Designing a minibinder against an aspartate racemase from Silvanigrella

The target, the racemase or possibly one domain of it, has the sequence: MQSQLVIGALSLSGPHILISFLEKITYFSRSFNNHNKEFYFPNFVFLTLSNNIIYNKKTNESETKNSIKLLLENYNHANFDYFLIIGSNTCFYIDYISNLIKAPILNMATEVAKLISNDYKKPALLINDGTMYHSFYQNELNSIGTSYFYDETLQNLVNELVISTKQTGLSNHSKKIWKNIYTHCEENNCDSIVTDFSDLSLLLDNKIGKNIIPIFDANDILAFSCIKSCLNLDLNYYKKAL

The starting binder, 69 residues long, has the sequence: DLRAFIFRVRKVSSDDNGDVDVEVTIFRVDAARRRPTLLRTFRARISGGPSRRRRRRRRRWLRLILAAI

Predicted structure:
């Protein structure tokens, strides 16, 4: 009989990311617990900062650390079974957070690397410039001996896609940029695509090229890894659920 | 002027449609106060699949949260 685990989570984004994450949790929990009227869903404690302009730049790093510390001081985190770090901008604070909590930390880059492992040899990284600069995914992939792909062309196209989808959604312009990205990945022999933009992966079609390239959303992988840890499942269940 | 919040999400029930009912409790955390301030408690339903139902539920969630904070 599974006990109700308590999952702590930190997000520096607004309530939209919290809702989106819980929907992903529900999807994976349902997928692994089918045929029961009751399926597993852990209890969550989300520690979040207001979605506002104050937290959007490096000028607020010290204030962000102080706010994280304040959140952790105001909730009994000793009883967290796992602690999640949600979002690429939150991941910049992993070392600081790890010094403040005892629960095992799950983060997007580590969980992506575990999924990629020896199954994929050349994932393309569709991530923003800040995340690329901090080597968040690159360090984890290097640690497992896996190559990855990025170049200035990919970086520029991804930046254009993000801007276009924010301005126009899934317009013909956005679809054209995506086709250019996909073609560029094919030409560079990428066997998978990793993205960490929330909501972007739902818009990305992988049946537009010569080959089907699987697309891995790091946010989905984190939600899967949370449920996998709670239910003691292995990575083979990821393919079944997606 | 930092605003910090704690969202406690507790499962209430789940069903054969793959939806989950939760209780959401929102607290504001202030450096000047000894304990978090309770802002609101409400019930919400989470869908695990893509649908118009999920988008409608997201909008309701956002309204309830934004009204509380």
């Amino acid at each position: 009989m599974q006990s109700q685990l308590v999952i702590g989570a930190l997000s520096l984004s607004g309530p939209h990311i919290l809702i989106s994450f819980l929907e992903k949790i529900t999807y994976f929990s349902r997928s692994f617990n089918n045929h029961n009227k009751e399926f597993y869903f852990p209890n969550f404690v989300f520690l979040t900062l207001s979605n506002n302009i104050i937290y959007n730049k490096k000028t607020n790093e010290s204030e962000t650390k102080n706010s994280i510390k304040l959140l952790l001081e105001n909730y009994n985190h000793a009883n967290f079974d796992y602690f999640l770090i949600i979002g690429s901008n939150t991941c910049f604070y992993i070392d600081y957070i790890s010094n403040l909590i005892k629960a095992p930390i799950l983060n997007m880059a580590t969980e992506v690397a575990k999924l990629i492992s020896n199954d994929y040899k050349k994932p393309a990284l569709l991530i923003n410039d800040g995340t690329m600069y901090h080597s968040f995914y690159q360090n984890e992939l290097n640690s497992i001996g896996t190559s990855y792909f990025y170049d200035e062309t990919l970086q520029n196209l991804v930046n254009e896609l993000v801007i276009s989808t924010k301005q126009t959604g899934l317009s013909n312009h956005s679809k054209k940029i995506w086709k250019n990205i996909y073609t560029h990945c094919e030409e560079n022999n990428c066997d998978s695509i990793v993205t960490d933009f929330s909501d972007l992966s739902l818009l990305l079609d992988n049946k537009i090229g010569k080959n089907i390239i699987p697309i891995f959303d790091a946010n989905d992988i984190l939600a899967f890894s949370c449920i996998k840890s709670c239910l003691n499942l292995d990575l083979n269940y990821y393919k079944k659920a997606l | 002027d930092l605003r910090a919040f704690i969202f406690r999400v507790r499962k209430v029930s789940s069903d054969d449609n793959g939806d989950v009912d939760v209780e959401v409790t929102i607290f504001r955390v202030d450096a000047a106060r000894r304990r978090p301030t309770l802002l609101r408690t409400f019930r919400a339903r989470i869908s695990g699949g893509p649908s118009r139902r999920r988008r409608r539920r997201r909008r309701r969630w956002l309204r309830l949260i934004l009204a509380a904070i």

The binder's first strand pairs with the target strand running from Asn43 to Leu49. Its helix lies against the target's Pro15, Ile19, Leu22 and Glu23, and its second strand reaches Thr26, Phe39 and Phe41. All structures and outcomes here are computed, and none is measured. Each candidate is compared with its parent, the best design so far. Mutations always refer to the binder.

The first candidate is K11P/G18D. Binder Lys11 forms a salt bridge with target Glu38, hydrogen-bonds to Phe39 and Asn43, and lies against Phe41, while binder Gly18 is peripheral. Computed binding is about unchanged, and the parent stays. Proline touches target Phe41 and Asn43 without the polar bonds, suggesting that these are dispensable or their loss is offset.

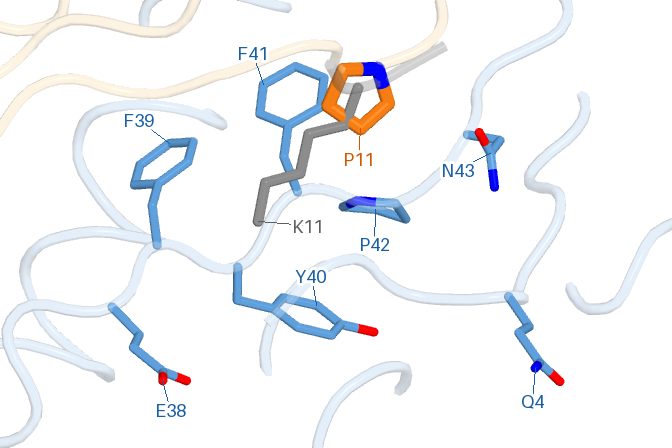
K11P near target Glu38, Phe39, Phe41 and Asn43, with the old side chain gray, the new one orange and target residues blue. Throughout, dashed lines are the polar contacts of just the one model drawn; a bond that most other predictions lack is treated as absent in the text.

In L2V/V22L, binder Leu2 starts against target Glu63 and Ser67, and binder Val22 only grazes Phe41. The pair is predicted to strengthen binding and becomes the parent. Valine rests on target Ser50 and hydrogen-bonds to it through the backbone, while the longer leucine reaches target Leu22 and Phe41. Better hydrophobic filling may contribute, but neither mutation can be credited alone.

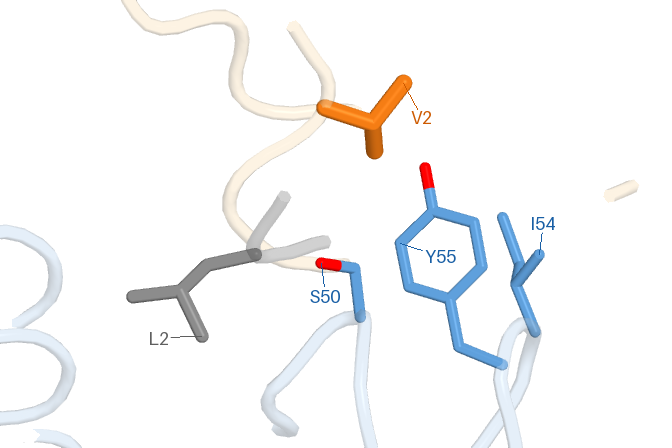
L2V near target Ser50, Ile54 and Tyr55, with the old binder laid onto the new pose.

R8A/W61L replaces an arginine that skims target Phe44, Val45 and Tyr75 and a tryptophan that covers target Ile19 and Leu22. The calculation shows no clear preference, so neither is kept. Leucine retains only Ile19, suggesting that a smaller nonpolar side chain can serve here.

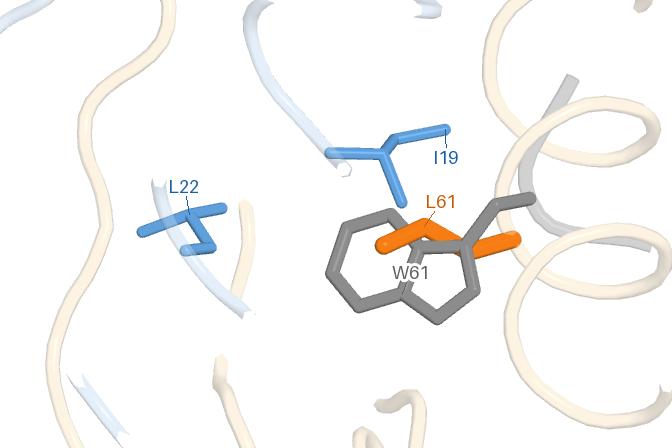
W61L beside target Ile19 and Leu22.

V20P/W61F changes the same tryptophan along with binder Val20, which contacts target Thr26 and Phe39. Computed binding goes up, and this becomes the parent. Proline sits against target Thr26 and Phe41, phenylalanine still covers Ile19 and Leu22, and binder Asp19 gains a salt bridge to target Arg30. Proline's restricted backbone may help position this stretch, though either mutation could be responsible.

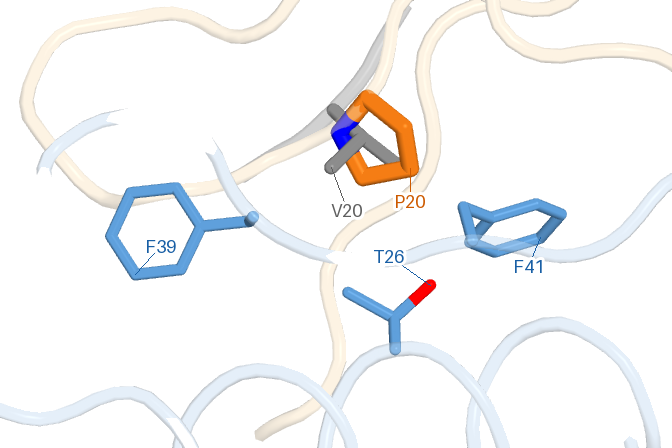
V20P among target Thr26, Phe39 and Phe41.

Next comes F5Y/I46V. Binder Phe5 hydrogen-bonds through its backbone to target Thr48 and leans on Ser50 and Ile54; binder Ile46 spans target Leu22, Glu23 and Thr26. Predicted binding holds level, and the parent stands. Tyrosine preserves the ring's contacts, while valine keeps only Glu23, so isoleucine's full reach seems unnecessary.

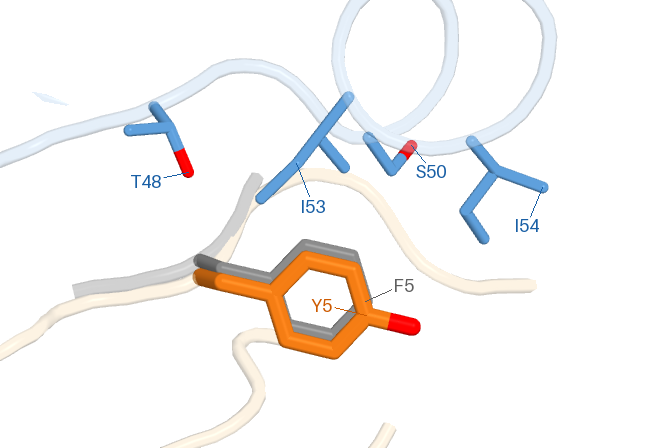
F5Y beside target Thr48, Ser50 and Ile54.

In R10N/I65Y, the original arginine brushes target Asn43 and the isoleucine rests on Pro15 and Ile19. The calculation disfavors this candidate, which is dropped. Asparagine remains marginal, and tyrosine loses target Ile19. A compact aliphatic side chain may suit this nonpolar patch better.

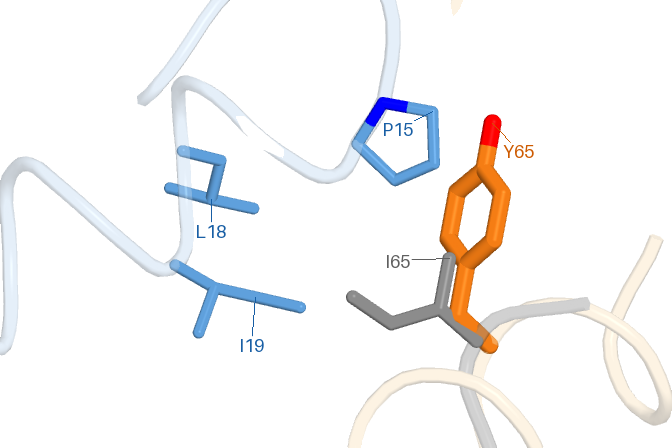
I65Y near target Pro15, Leu18 and Ile19.

F5Y/G18D alters the ring on target Ser50 and Ile54 and the glycine at the fringe of Thr26, Arg30 and Phe39. It is predicted to impair binding and is set aside. Aspartate gains a backbone hydrogen bond to target Arg30, but tyrosine loses the ring contacts. Both mutations were tolerated in other settings, so the cause is unclear.

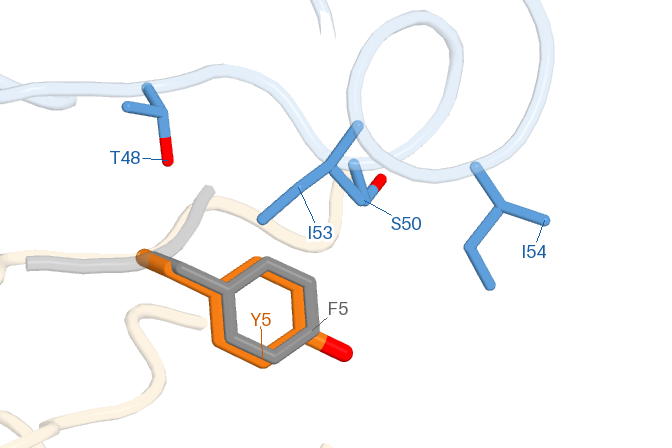
F5Y with target Thr48, Ser50, Ile53 and Ile54.

R3F/I65R changes binder Arg3, whose backbone bonds to target Ser50, and binder Ile65, on target Pro15 and Ile19. Computed binding goes down, and the parent is retained. Phenylalanine reaches target Leu49, Ile53, Ser67, Leu70 and Leu71, but the new arginine finds no lasting contact. Putting a charge at the nonpolar patch may cost more than the ring gains.

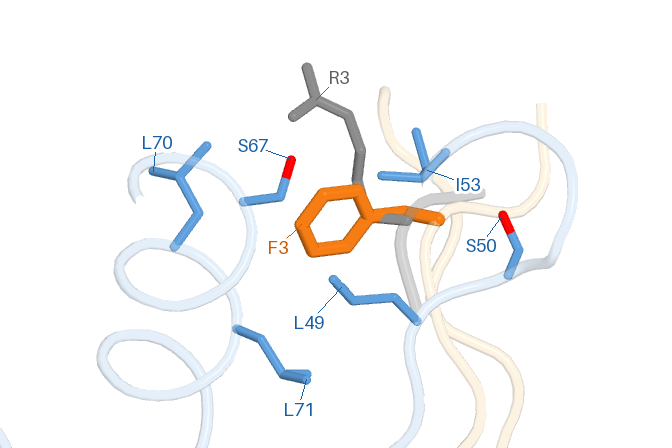
R3F among target Leu49, Ile53, Ser67, Leu70 and Leu71.

A4S/F5Y changes neighbors: the alanine touches target Leu49 and Leu71, and the phenylalanine Ser50 and Ile54. The calculation rates it alongside the parent, which stays. Serine keeps target Leu71, tyrosine keeps Ser50, and the backbone bonds to Thr48 persist, perhaps explaining the tolerance.

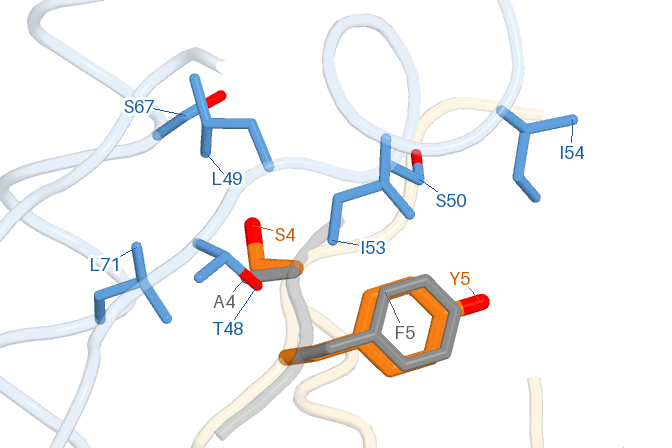
A4S/F5Y near target Thr48, Leu49, Ser50 and Leu71.

In L22I/F61N, binder Leu22 begins against target Phe41, and binder Phe61 against target Ile19 and Leu22. The pair is predicted to weaken binding and is discarded. Isoleucine maintains the Phe41 contact, whereas asparagine touches only Ile19. A polar amide on this hydrophobic surface is the likelier cause.

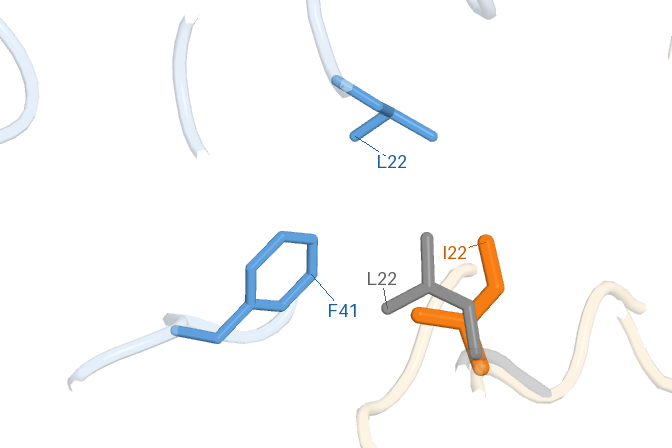
Binder mutation L22I beside target Leu22 and Phe41.

F5Y/S14A pairs the change at target Ser50 and Ile54 with replacement of a serine that just reaches Phe39. Computed binding hardly moves, and neither mutation is adopted. Tyrosine holds target Thr48 and Ser50, and alanine makes no stable contact. The serine probably contributes little in this parent.

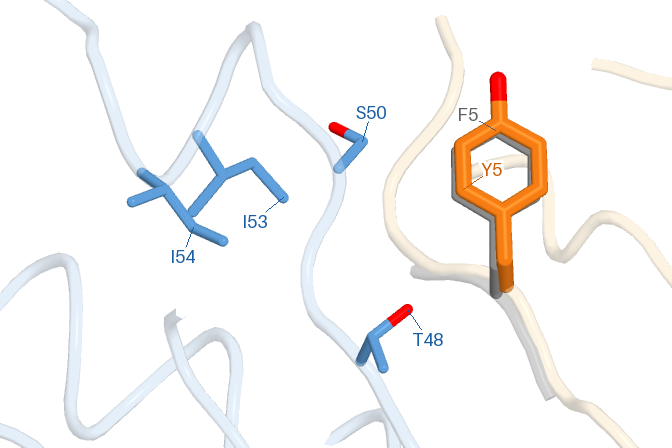
F5Y next to target Thr48, Ser50 and Ile54.

A4L/I46V enlarges the alanine on target Leu49 and Leu71 and trims the isoleucine on Leu22, Glu23 and Thr26. No clear change in binding is predicted, so the parent remains. Leucine adds target Ser67 and Leu70, but valine keeps only Glu23 and the binder loses backbone bonds to Ser50. Gains and losses may cancel.

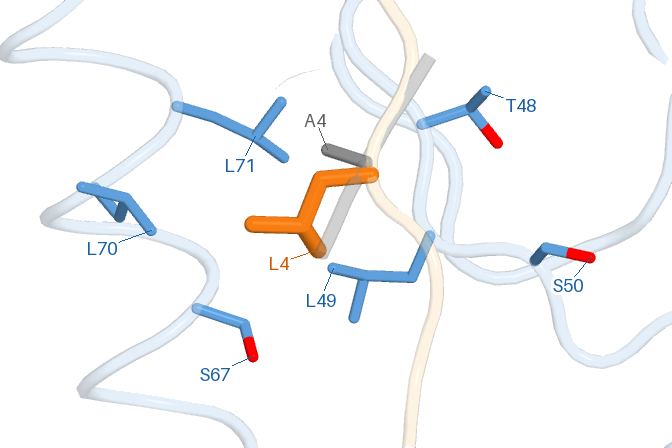
A4L among target Leu49, Ser67, Leu70 and Leu71.

F7Y/I46Q involves binder Phe7, seated on target Leu18, Phe46 and Thr48, and binder Ile46, across target Leu22, Glu23 and Thr26. It is disfavored by the calculation and dropped. Tyrosine keeps the ring's contacts, while glutamine trades packing for a hydrogen bond to the backbone of target Ile19. Burying the hydroxyl or introducing the longer polar side chain could be costly.

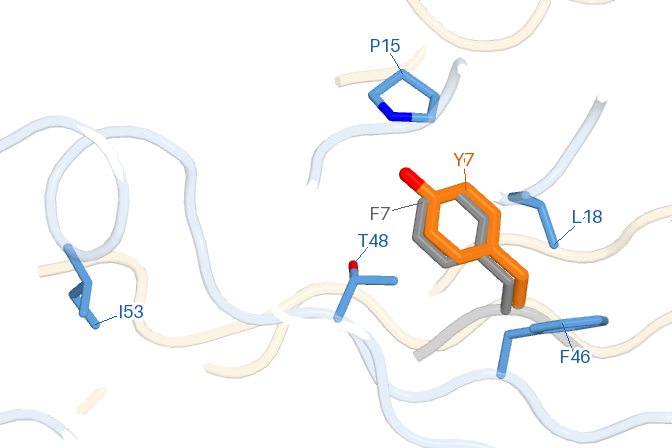
F7Y beside target Leu18, Phe46 and Thr48.

I46F/L66Y puts rings in place of that isoleucine and a leucine that skims target Pro15. Computed binding falls, leaving the parent in place. Phenylalanine contacts target Ile19, Leu22 and Glu23, and tyrosine meets Pro15. However, binder Phe61 loses target Leu22 and binder Pro20 loses target Phe41, which suggests crowding.

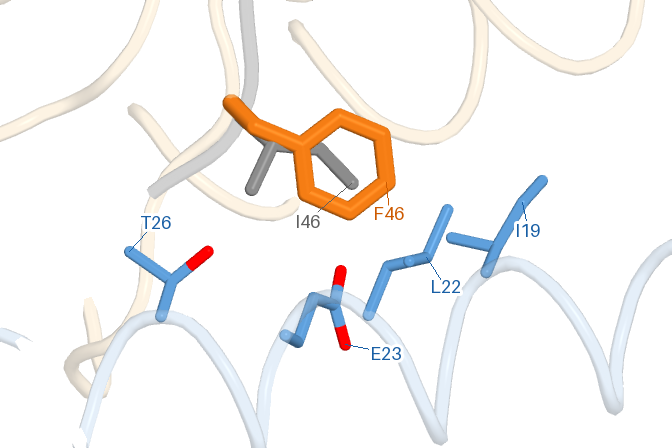
I46F against target Ile19, Leu22, Glu23 and Thr26.

In R8Y/I46T, the arginine initially hydrogen-bonds to target Tyr75, and the isoleucine again spans Leu22, Glu23 and Thr26. Predicted binding is much the same, and the parent stays. Tyrosine lies on target Val45, and threonine hydrogen-bonds to Thr26. Like valine and isoleucine, threonine is compact and beta-branched, so shape may matter more than polarity at binder position 46.

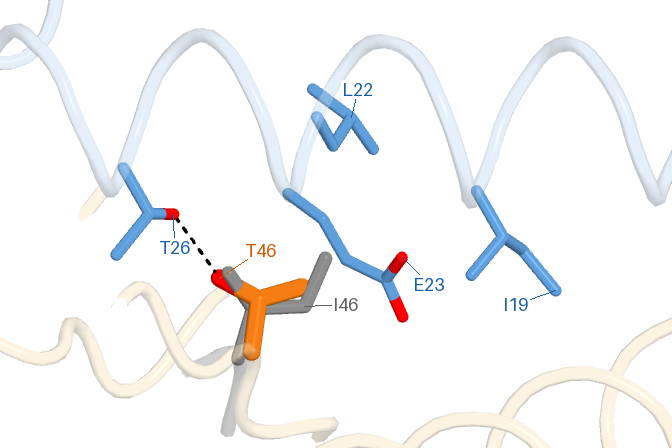
I46T near target Ile19, Leu22, Glu23 and Thr26.

P20A/F61Y changes the proline on target Thr26 and Phe41 and the phenylalanine on Ile19 and Leu22. This candidate is predicted to impair binding and is not kept. Alanine makes only glancing contacts, tyrosine loses target Leu22, and the salt bridge to target Arg30 disappears. Loss of proline's rigidity and addition of a hydroxyl at a nonpolar patch are both plausible causes.

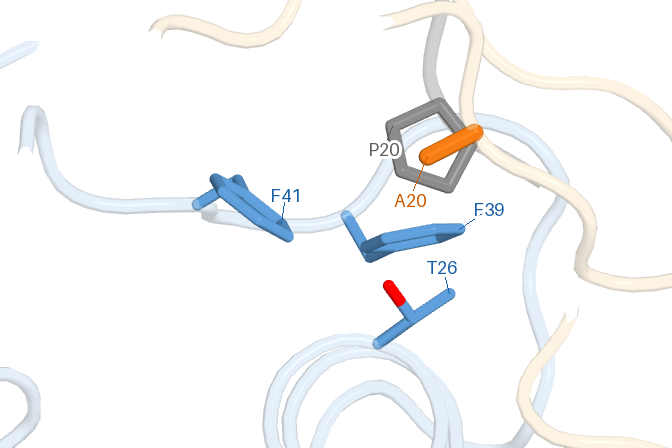
P20A near target Thr26, Phe39 and Phe41.

A4L/F5Y revisits the alanine on target Leu49 and Leu71 and the ring on Ser50 and Ile54. The calculation finds little difference, and the parent is retained. Leucine again adds target Ser67 and Leu70, while tyrosine loses Ile54 and binder Val2 loses its bond to target Ser50. Extra bulk here seems to bring no net benefit.

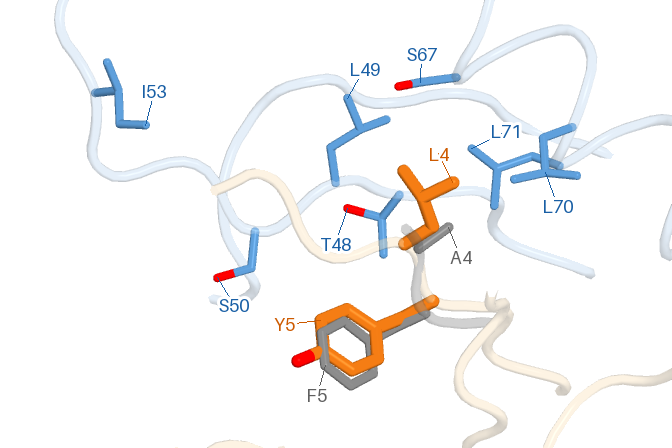
A4L/F5Y among target Thr48, Leu49, Ser50, Leu70 and Leu71.

F5N/F61E replaces two rings, one on target Ser50 and Ile54, the other on Ile19 and Leu22. Computed binding goes down sharply, and the candidate is discarded. The binder shifts position; asparagine keeps only backbone bonds to target Thr48, and glutamate has no persistent contact. Both patches lose their hydrophobic cover, and the new charge may also be repelled by target Glu23.

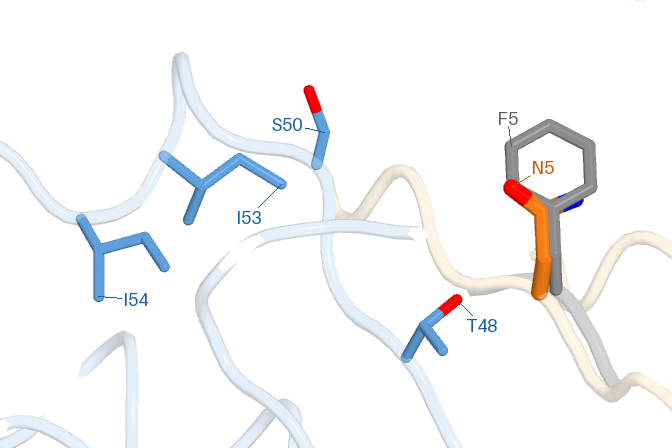
F5N near target Thr48, Ser50, Ile53 and Ile54.

The best design overall carries L2V/V20P/V22L/W61F. It has a confidently modelled interface and is predicted to bind far better than the start.

Its sequence is: DVRAFIFRVRKVSSDDNGDPDLEVTIFRVDAARRRPTLLRTFRARISGGPSRRRRRRRRRFLRLILAAI

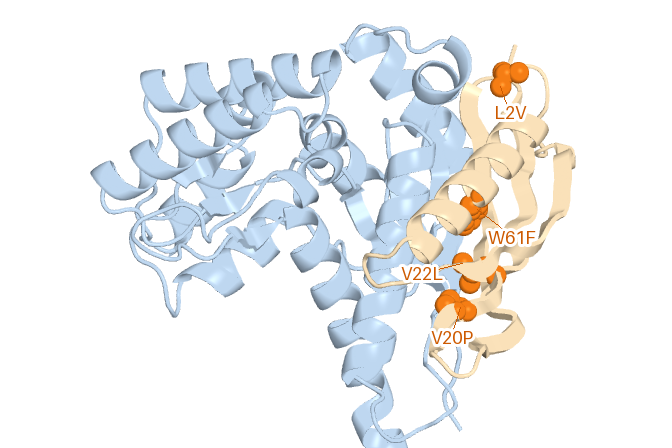
The final complex, with the target pale blue, the binder pale orange and side chains that differ from the start as orange spheres.

The predictions favor a binder that pairs a strand with this target and covers the hydrophobic surface beside it. Binder positions 3, 5, 7 and 9 supply backbone bonds to target Ser50, Thr48, Phe46 and Phe44. The favored design has phenylalanine at 5 and 7, with tyrosine usually tolerated at 5, and valine at 2. Its Pro20 and Leu22 cover target Phe41, while its Asp19 and Arg58 form salt bridges with target Arg30 and Glu23.

Against target Pro15, Ile19 and Leu22, the predictions favor nonpolar side chains: phenylalanine at binder position 61 and isoleucine at 65, alongside the unchanged leucine at 62. Position 46 accepts compact, beta-branched residues. Because mutations came in pairs, these individual preferences remain inferences. The calculations argue against polar or charged residues at 61, tyrosine or arginine at 65, and longer or bulkier residues at 46. Extra contact from enlarging positions 3 or 4 brings no predicted gain in the pairs tried.